# Design review: a helical minibinder against RadC

The site on RadC, a DNA repair protein from Verrucomicrobiota, posed a mixed chemical problem. Two arginines lay beside a nonpolar patch of leucine, isoleucine and methionine, bordered by polar side chains and exposed backbone. A binder had to cover the greasy surface while giving the charged and polar groups either partners or access to water.

The target sequence, possibly one domain of the protein, was: MRIFEASLQYRLVREGKVEPLDTPEKLAEYVRDGFFDPSVEFFMVVPVNSQNMPFGRVIVSRGTATSCLVNPREVLRPCILCNATAFAVSHNHPSGVSQPSRADIQVTRQLREAGQSMGINLIDHVILGDPGMPIYSFNEAGLI

The 82-residue starting binder was: MSEKVEEKLDIAFDILQGLMNGEIKVETEEDADEVYDELEEAFEEAIEELEESGDDELAENIKTIFKNSSKYFNELVKAILS

Co-folded model of the target and the binder:
Amino acid sequence: MRIFEASLQYRLVREGKVEPLDTPEKLAEYVRDGFFDPSVEFFMVVPVNSQNMPFGRVIVSRGTATSCLVNPREVLRPCILCNATAFAVSHNHPSGVSQPSRADIQVTRQLREAGQSMGINLIDHVILGDPGMPIYSFNEAGLI
Amino acid sequence: MSEKVEEKLDIAFDILQGLMNGEIKVETEEDADEVYDELEEAFEEAIEELEESGDDELAENIKTIFKNSSKYFNELVKAILS
């Protein structure tokens, strides 16, 4: 049996100008930068400050994970560590279709409520399809 | 962050989530006081551990989270008991 331990660590991925993530498209662009394997599902959290400037992006779940396998505490932990007042989340559908599943809707509600309990606001959940295809924003859909 | 601090934050998270989803029942103000004491203890122990290890910046972050959580707790309990 293999025993794995995961911990949150930050490292500089690249230097560059970072802009406020105040649209779903900017968030999508931010999380796709350096993304190398669209066939794998990644669920990411992006903690932000009061100006929607990202502190970074953290992969919370990878591989065969679905939104129902995402634990809100693992999403909020990076936010606590960097003293974020807000956060966004994003994941891709390897199928290429960005329409949310029922599990996507449920986890979004859970994350919003968990964040509210700690004063850390969920600003959006963006689902990515294939590059060039429409993304889905929970905020634009009125579900946040 | 140390494993001990993570365990205390997990306890705080579990209390807040349990109150939100109804797993923790609060029927009286005495119930609320008992739950709050557990929440407070979890945060205070995490803060103390961080201060003892010299991680003052993270300790201040957790104090801010505790302040926000206390406000949320009080509002939620008020709604439950009203």

Every structure here was modeled, and every binding outcome was predicted from those models rather than measured.

At the start, binder helix 1 placed Asp10 and Asp14 against the target's arginines and Phe13 against the nonpolar patch. Helix 3 ran from target Leu81 past Met118 to Gln116. Each trial mutated the parent sequence, meaning the best design so far, and only mutations described as kept were carried forward.

## The nonpolar patch

In trial 1, I65F sent computed binding sharply down. Binder Ile65, on helix 3, had nestled among target Ile80, Met118 and Ile120, whereas the variant could not be placed reliably. Phenylalanine preserved the nonpolar character, so its larger, rigid ring was probably a poor fit for the space.

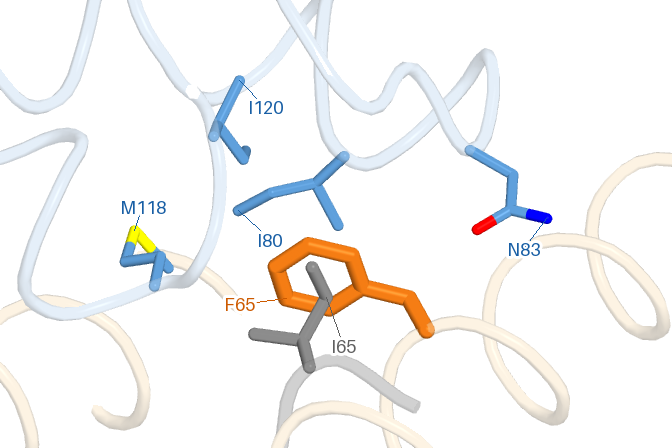
I65F beside target Ile80, Asn83, Met118 and Ile120, with the old side chain in gray, the new one in orange and target residues in blue. These views use one predicted model apiece and draw its polar contacts as dashes; only those that persist from model to model count as bonds in the text.

Trial 2 combined F13H with I65L and was predicted to weaken binding greatly. Binder Phe13 had lain against target Pro72, Arg73, Ala114 and Met118, sharing that methionine with binder Ile65. No convincing complex emerged. Histidine made one contact more polar and leucine moved the other's branch point, but their effects could not be separated here.

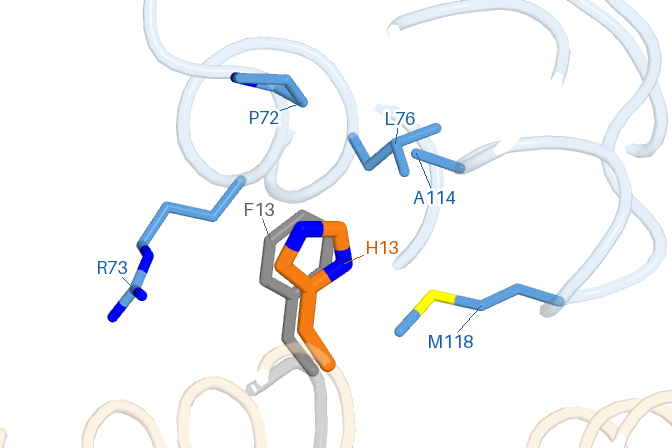
F13H overlaid on the parent's pose, with target Pro72, Arg73, Leu76, Ala114 and Met118.

Computed binding went down with L58V in trial 3. Leu58, on binder helix 3, had touched target Leu81, while valine made no consistent contact with the target. Being one carbon shorter, it probably fell short of this edge of the patch.

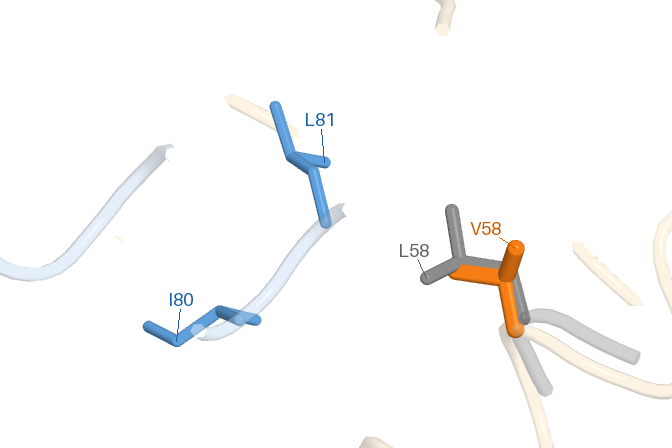
L58V near target Ile80 and Leu81.

## The polar rim and the scaffold behind it

Trial 4, N21F, was predicted to weaken binding. Asn21 on binder helix 1 had no regular partner on the target. Phenylalanine reached target Gln110, but neighboring binder Met20 lost its contact with target Ser117. A ring laid against a polar side chain may have offered too little to offset that disturbance.

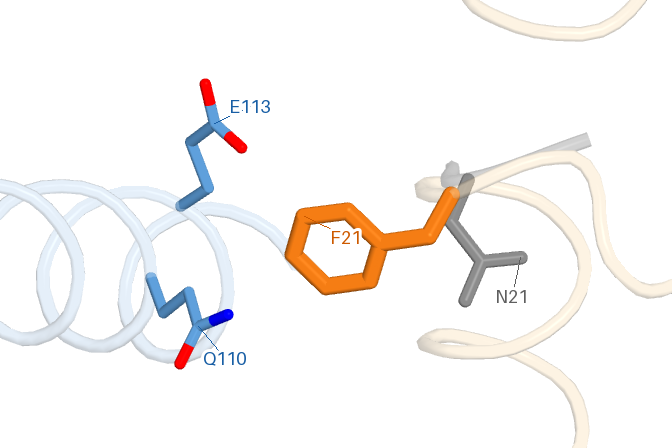
N21F with target Gln110 and Glu113.

With N68L in trial 5, computed binding fell steeply. Asn68 on binder helix 3 had hydrogen-bonded to the backbone of target Met118 and rested against Gly119. The variant had no dependable bound position. Leucine is similar in size but lacks the amide, so it probably left that backbone group covered and without a partner.

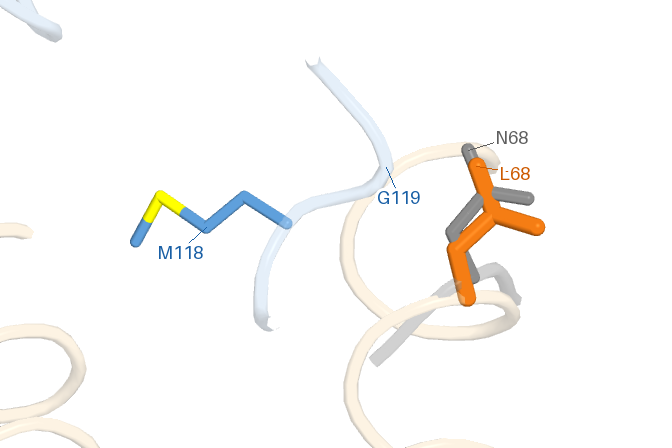
N68L beside target Met118 and Gly119.

Trial 6 paired T28S with L50A, and computed binding went up. Neither binder position, 28 in a loop or 50 in helix 2, contacted the target consistently before or after. Elsewhere, binder Glu6 gained packing and a salt bridge with target Arg77, and binder Phe13 reached target Leu76, while binder Asn61 lost its hydrogen bond to target Asn83. The smaller side chains may have let the helices settle differently, although neither mutation could be credited alone. Both were kept in the parent sequence.

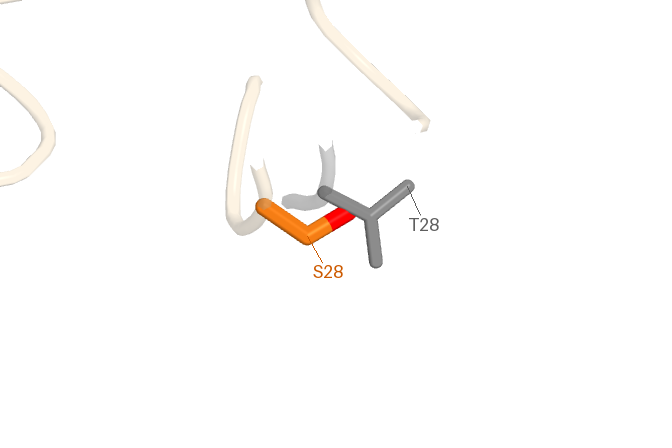
T28S, with no target residue close enough to be drawn.

In trial 7, N68H and Y72Q together were predicted to weaken binding severely. Binder Asn68 had bonded to the backbone of target Met118, and Tyr72, one turn along helix 3, had covered target Gln116 and Ser117. The variant's placement was uncertain. Altered hydrogen-bond geometry at 68, loss of the broad ring at 72, or both could have been responsible.

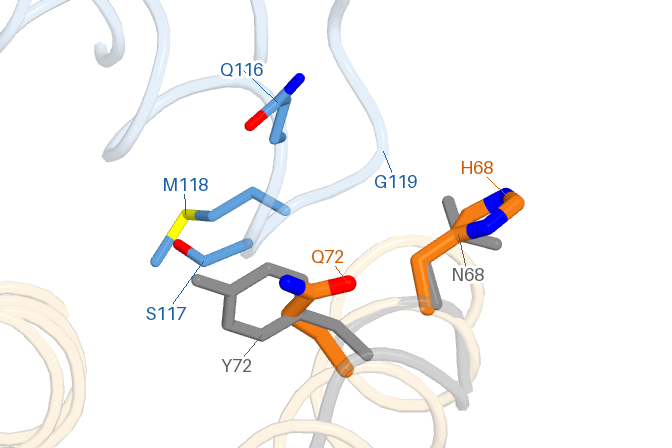
N68H and Y72Q with target Gln116, Ser117, Met118 and Gly119.

## The contact face of helix 1

E6I, in trial 8, drove computed binding far down. Binder Glu6 had formed a salt bridge with target Arg77. Isoleucine still touched that arginine and also met target Ala6, but could not pair with a charge. Binder Leu16 also lost target Ser117, and binder Asn61 lost a hydrogen bond to the backbone of target Leu81. Nonpolar contact was apparently no substitute for the ion pair.

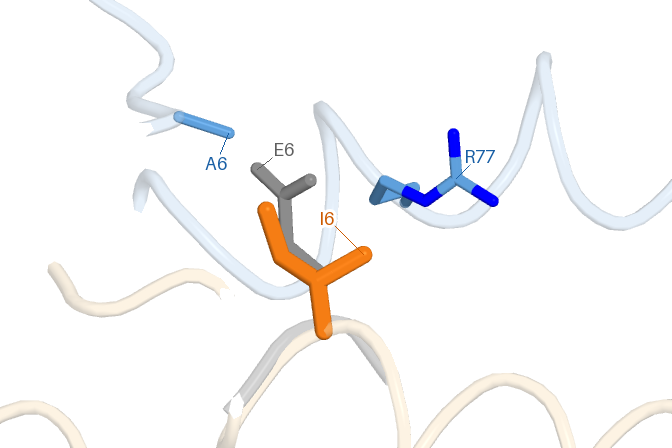
E6I with target Ala6 and Arg77, the old binder superimposed on the new pose.

Trial 9 introduced E6D and L16F, with a large drop in computed binding. In the parent sequence, Glu6 had paired with target Arg77 and Leu16 had leaned on target Ser117 and Met118. The variant gave no trustworthy arrangement. Aspartate retained the charge with less reach, and phenylalanine added bulk, so either might have disrupted the fit.

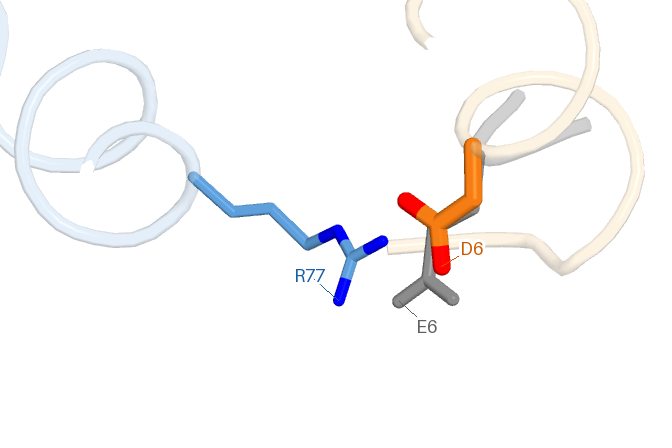
E6D overlaid on the parent's pose beside target Arg77.

F13H alone, in trial 10, was predicted to weaken binding. Binder Phe13 had contacted target Arg73, Leu76 and Met118. The variant sat differently on the target, with histidine hydrogen-bonding to target Ser95 and touching Val97. The move suggested that a polar ring suited the original patch less well than phenylalanine did.

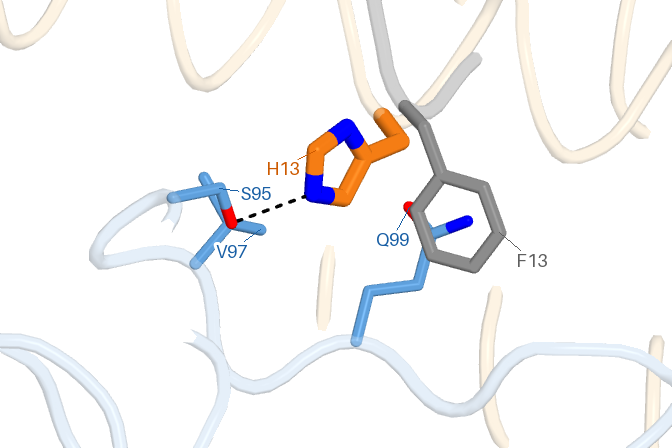
F13H with target Ser95, Val97 and Gln99, the old binder superimposed on the new pose.

When trial 11 combined L9K with F13H, computed binding went down sharply. Binder Leu9 had only grazed target Ile80, one turn from Phe13, and the double mutant found no well-defined position. Because the loss exceeded that from F13H alone, lysine seemed to add a penalty in this setting, perhaps by bringing positive charge near the nonpolar patch and target Arg77.

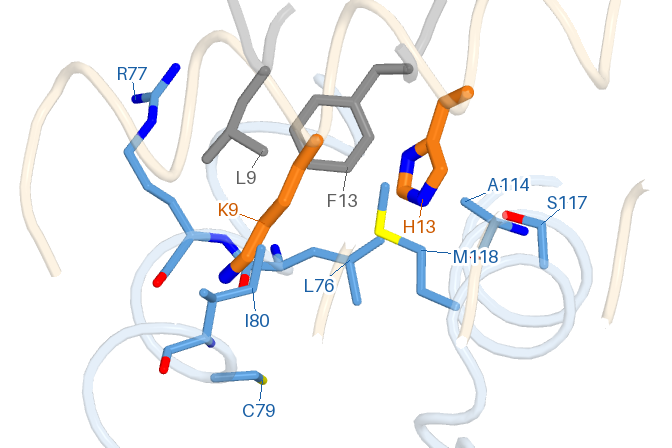
L9K and F13H overlaid on the parent's pose, with target residues including Leu76, Arg77, Ile80 and Met118.

## The contact face of helix 3

Trial 12, Y72L, was predicted to weaken binding greatly. Binder Tyr72 had rested on target Gln116 and Ser117, and with leucine the complex could not be modeled with confidence. Like the glutamine tried earlier, leucine lacked the flat ring and reach that probably suited this part of the rim.

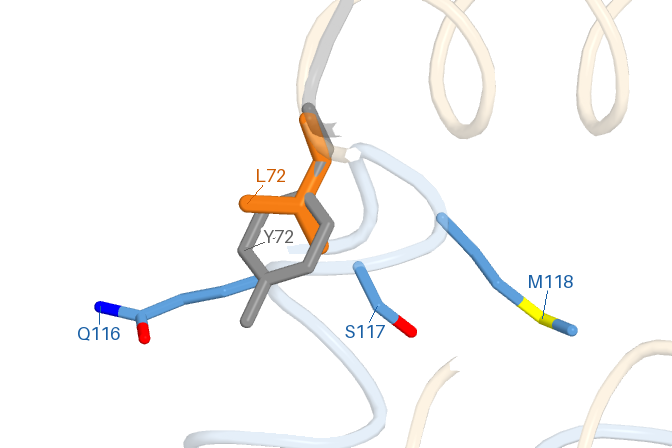
Y72L overlaid on the parent's pose, with target Gln116, Ser117 and Met118.

L39G and N61K, together in trial 13, brought computed binding far down. Binder Asn61 had hydrogen-bonded to the backbone of target Ile80 and Leu81 and touched Asn83, whereas Leu39 on binder helix 2 had no lasting target contact. No reliable binding mode remained. Lysine could not reproduce the amide's geometry, and glycine may have destabilized helix 2, but the trial did not distinguish these explanations.

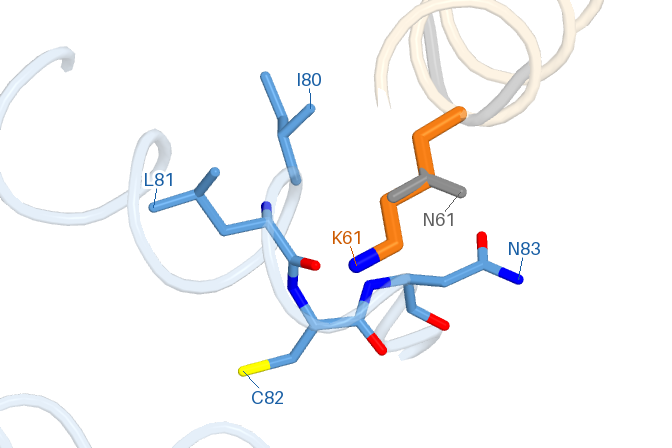
N61K overlaid on the parent's pose, with target Ile80, Leu81, Cys82 and Asn83.

Computed binding dropped steeply with L58M in trial 14. In this parent sequence, Leu58 only brushed target Ile80 and Leu81, yet the methionine variant could not be positioned with any certainty. Such light contacts did not explain so large a loss. Taken with L58V, the result hinted that leucine's particular shape mattered, possibly for the binder's own packing.

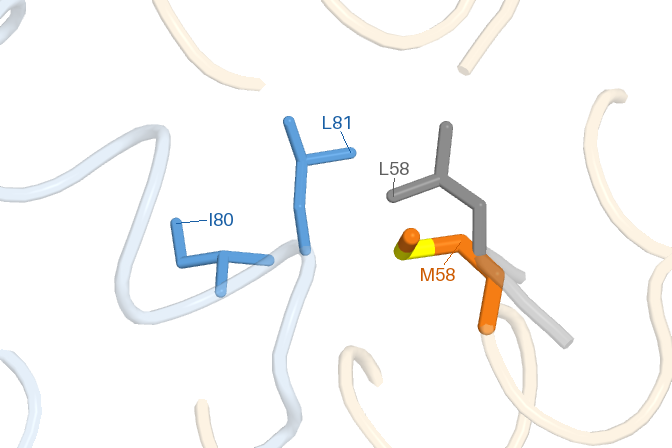
L58M near target Ile80 and Leu81.

In trial 15, I65V was predicted to strengthen binding. Valine retained isoleucine's contacts with target Ile80 and Met118 but gave up Ile120, while binder Asn61 gained packing against target Ile80. Removing one carbon while preserving the beta branch may have let helix 3 sit closer, consistent with the predicted loss from bulky phenylalanine. The mutation was kept.

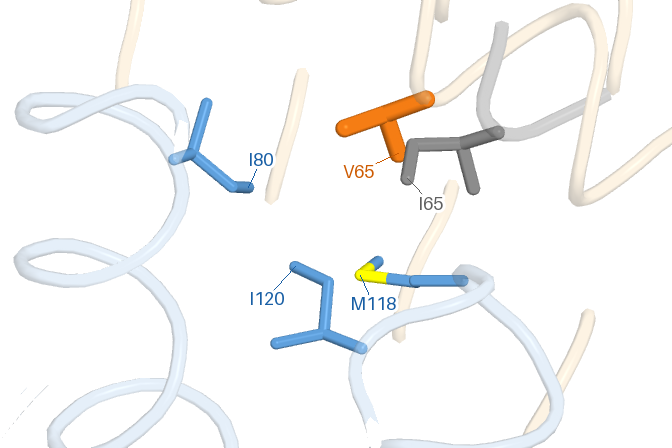
I65V among target Ile80, Met118 and Ile120.

## Charged residues facing helix 1

Trial 16, D10Q, lowered computed binding drastically. Binder Asp10 had packed against target Arg73 and formed salt bridges with both Arg73 and Arg77. The variant yielded no credible complex. Glutamine could offer hydrogen bonds but was longer and neutral, which probably left the neighboring positive charges poorly compensated.

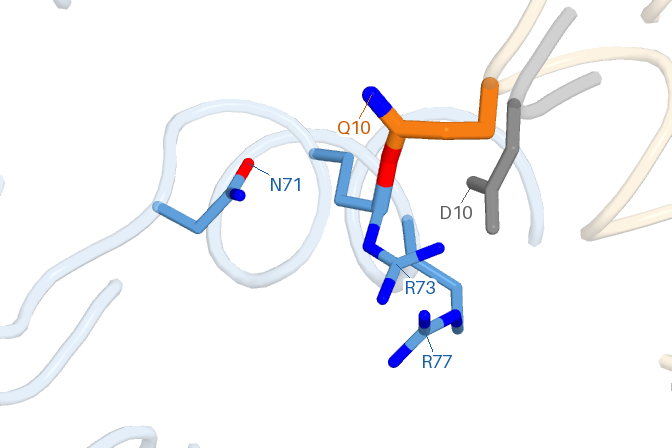
D10Q with target Asn71, Arg73 and Arg77.

With M20T in trial 17, computed binding went up. Threonine touched target Glu113, as methionine had, and binder Met1 gained a contact with target Leu81. A short, polar side chain may have suited the charged rim better, although the unchanged local contact left the cause unclear. This mutation was also kept.

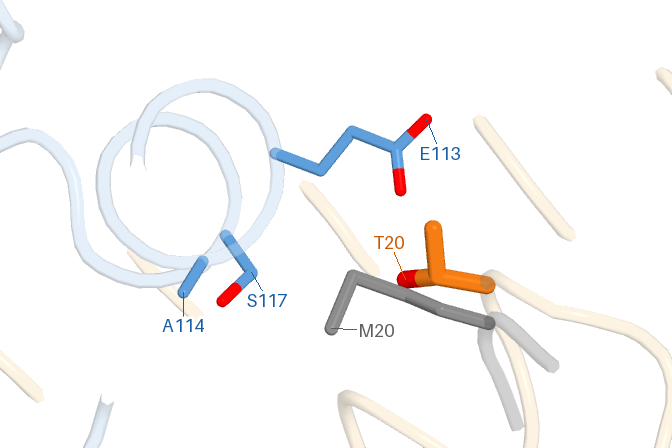
M20T beside target Glu113, Ala114 and Ser117.

## The whole interface

The best design carried M20T, T28S, L50A and I65V. It was predicted to bind far more strongly than the starting binder, through a confidently modeled interface.

Its sequence was: MSEKVEEKLDIAFDILQGLTNGEIKVESEEDADEVYDELEEAFEEAIEEAEESGDDELAENIKTVFKNSSKYFNELVKAILS

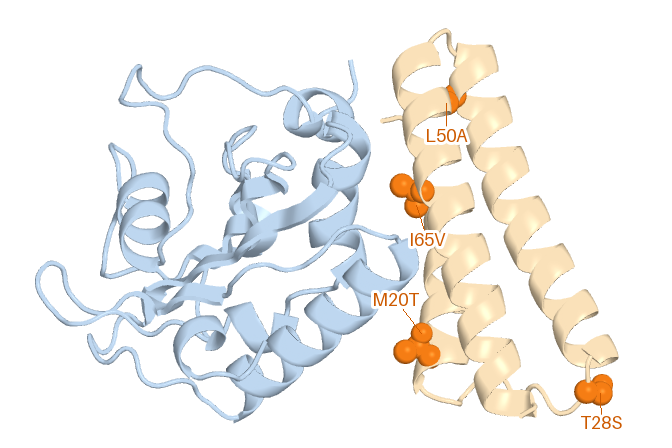
The final complex, with the target in pale blue, the binder in pale orange and side chains that differ from the start as orange spheres.

On binder helix 1, the predictions favored acids facing the target's arginines: Glu6 for Arg77, and Asp10 for both Arg73 and Arg77. Binder Asp14 also paired with target Arg73, but was never varied. Over the nonpolar patch they favored phenylalanine at binder position 13, with Leu16 alongside, and at the rim they preferred threonine to methionine at position 20.

On binder helix 3, they favored leucine at 58, compact valine at 65 and aromatic tyrosine at 72. Binder Asn61, Asn68 and Ser69 supplied hydrogen bonds to the target's backbone, although only Asn68 was tested alone.

The predictions argued against neutralizing the acids, putting a polar ring at 13, enlarging 65 or trading the amide at 68 for a hydrocarbon. Every retained mutation made a side chain smaller, but shrinking 58 or 72 lowered computed binding. Trimming was favored only where the salt bridges, aromatic contacts and backbone hydrogen bonds stayed in place.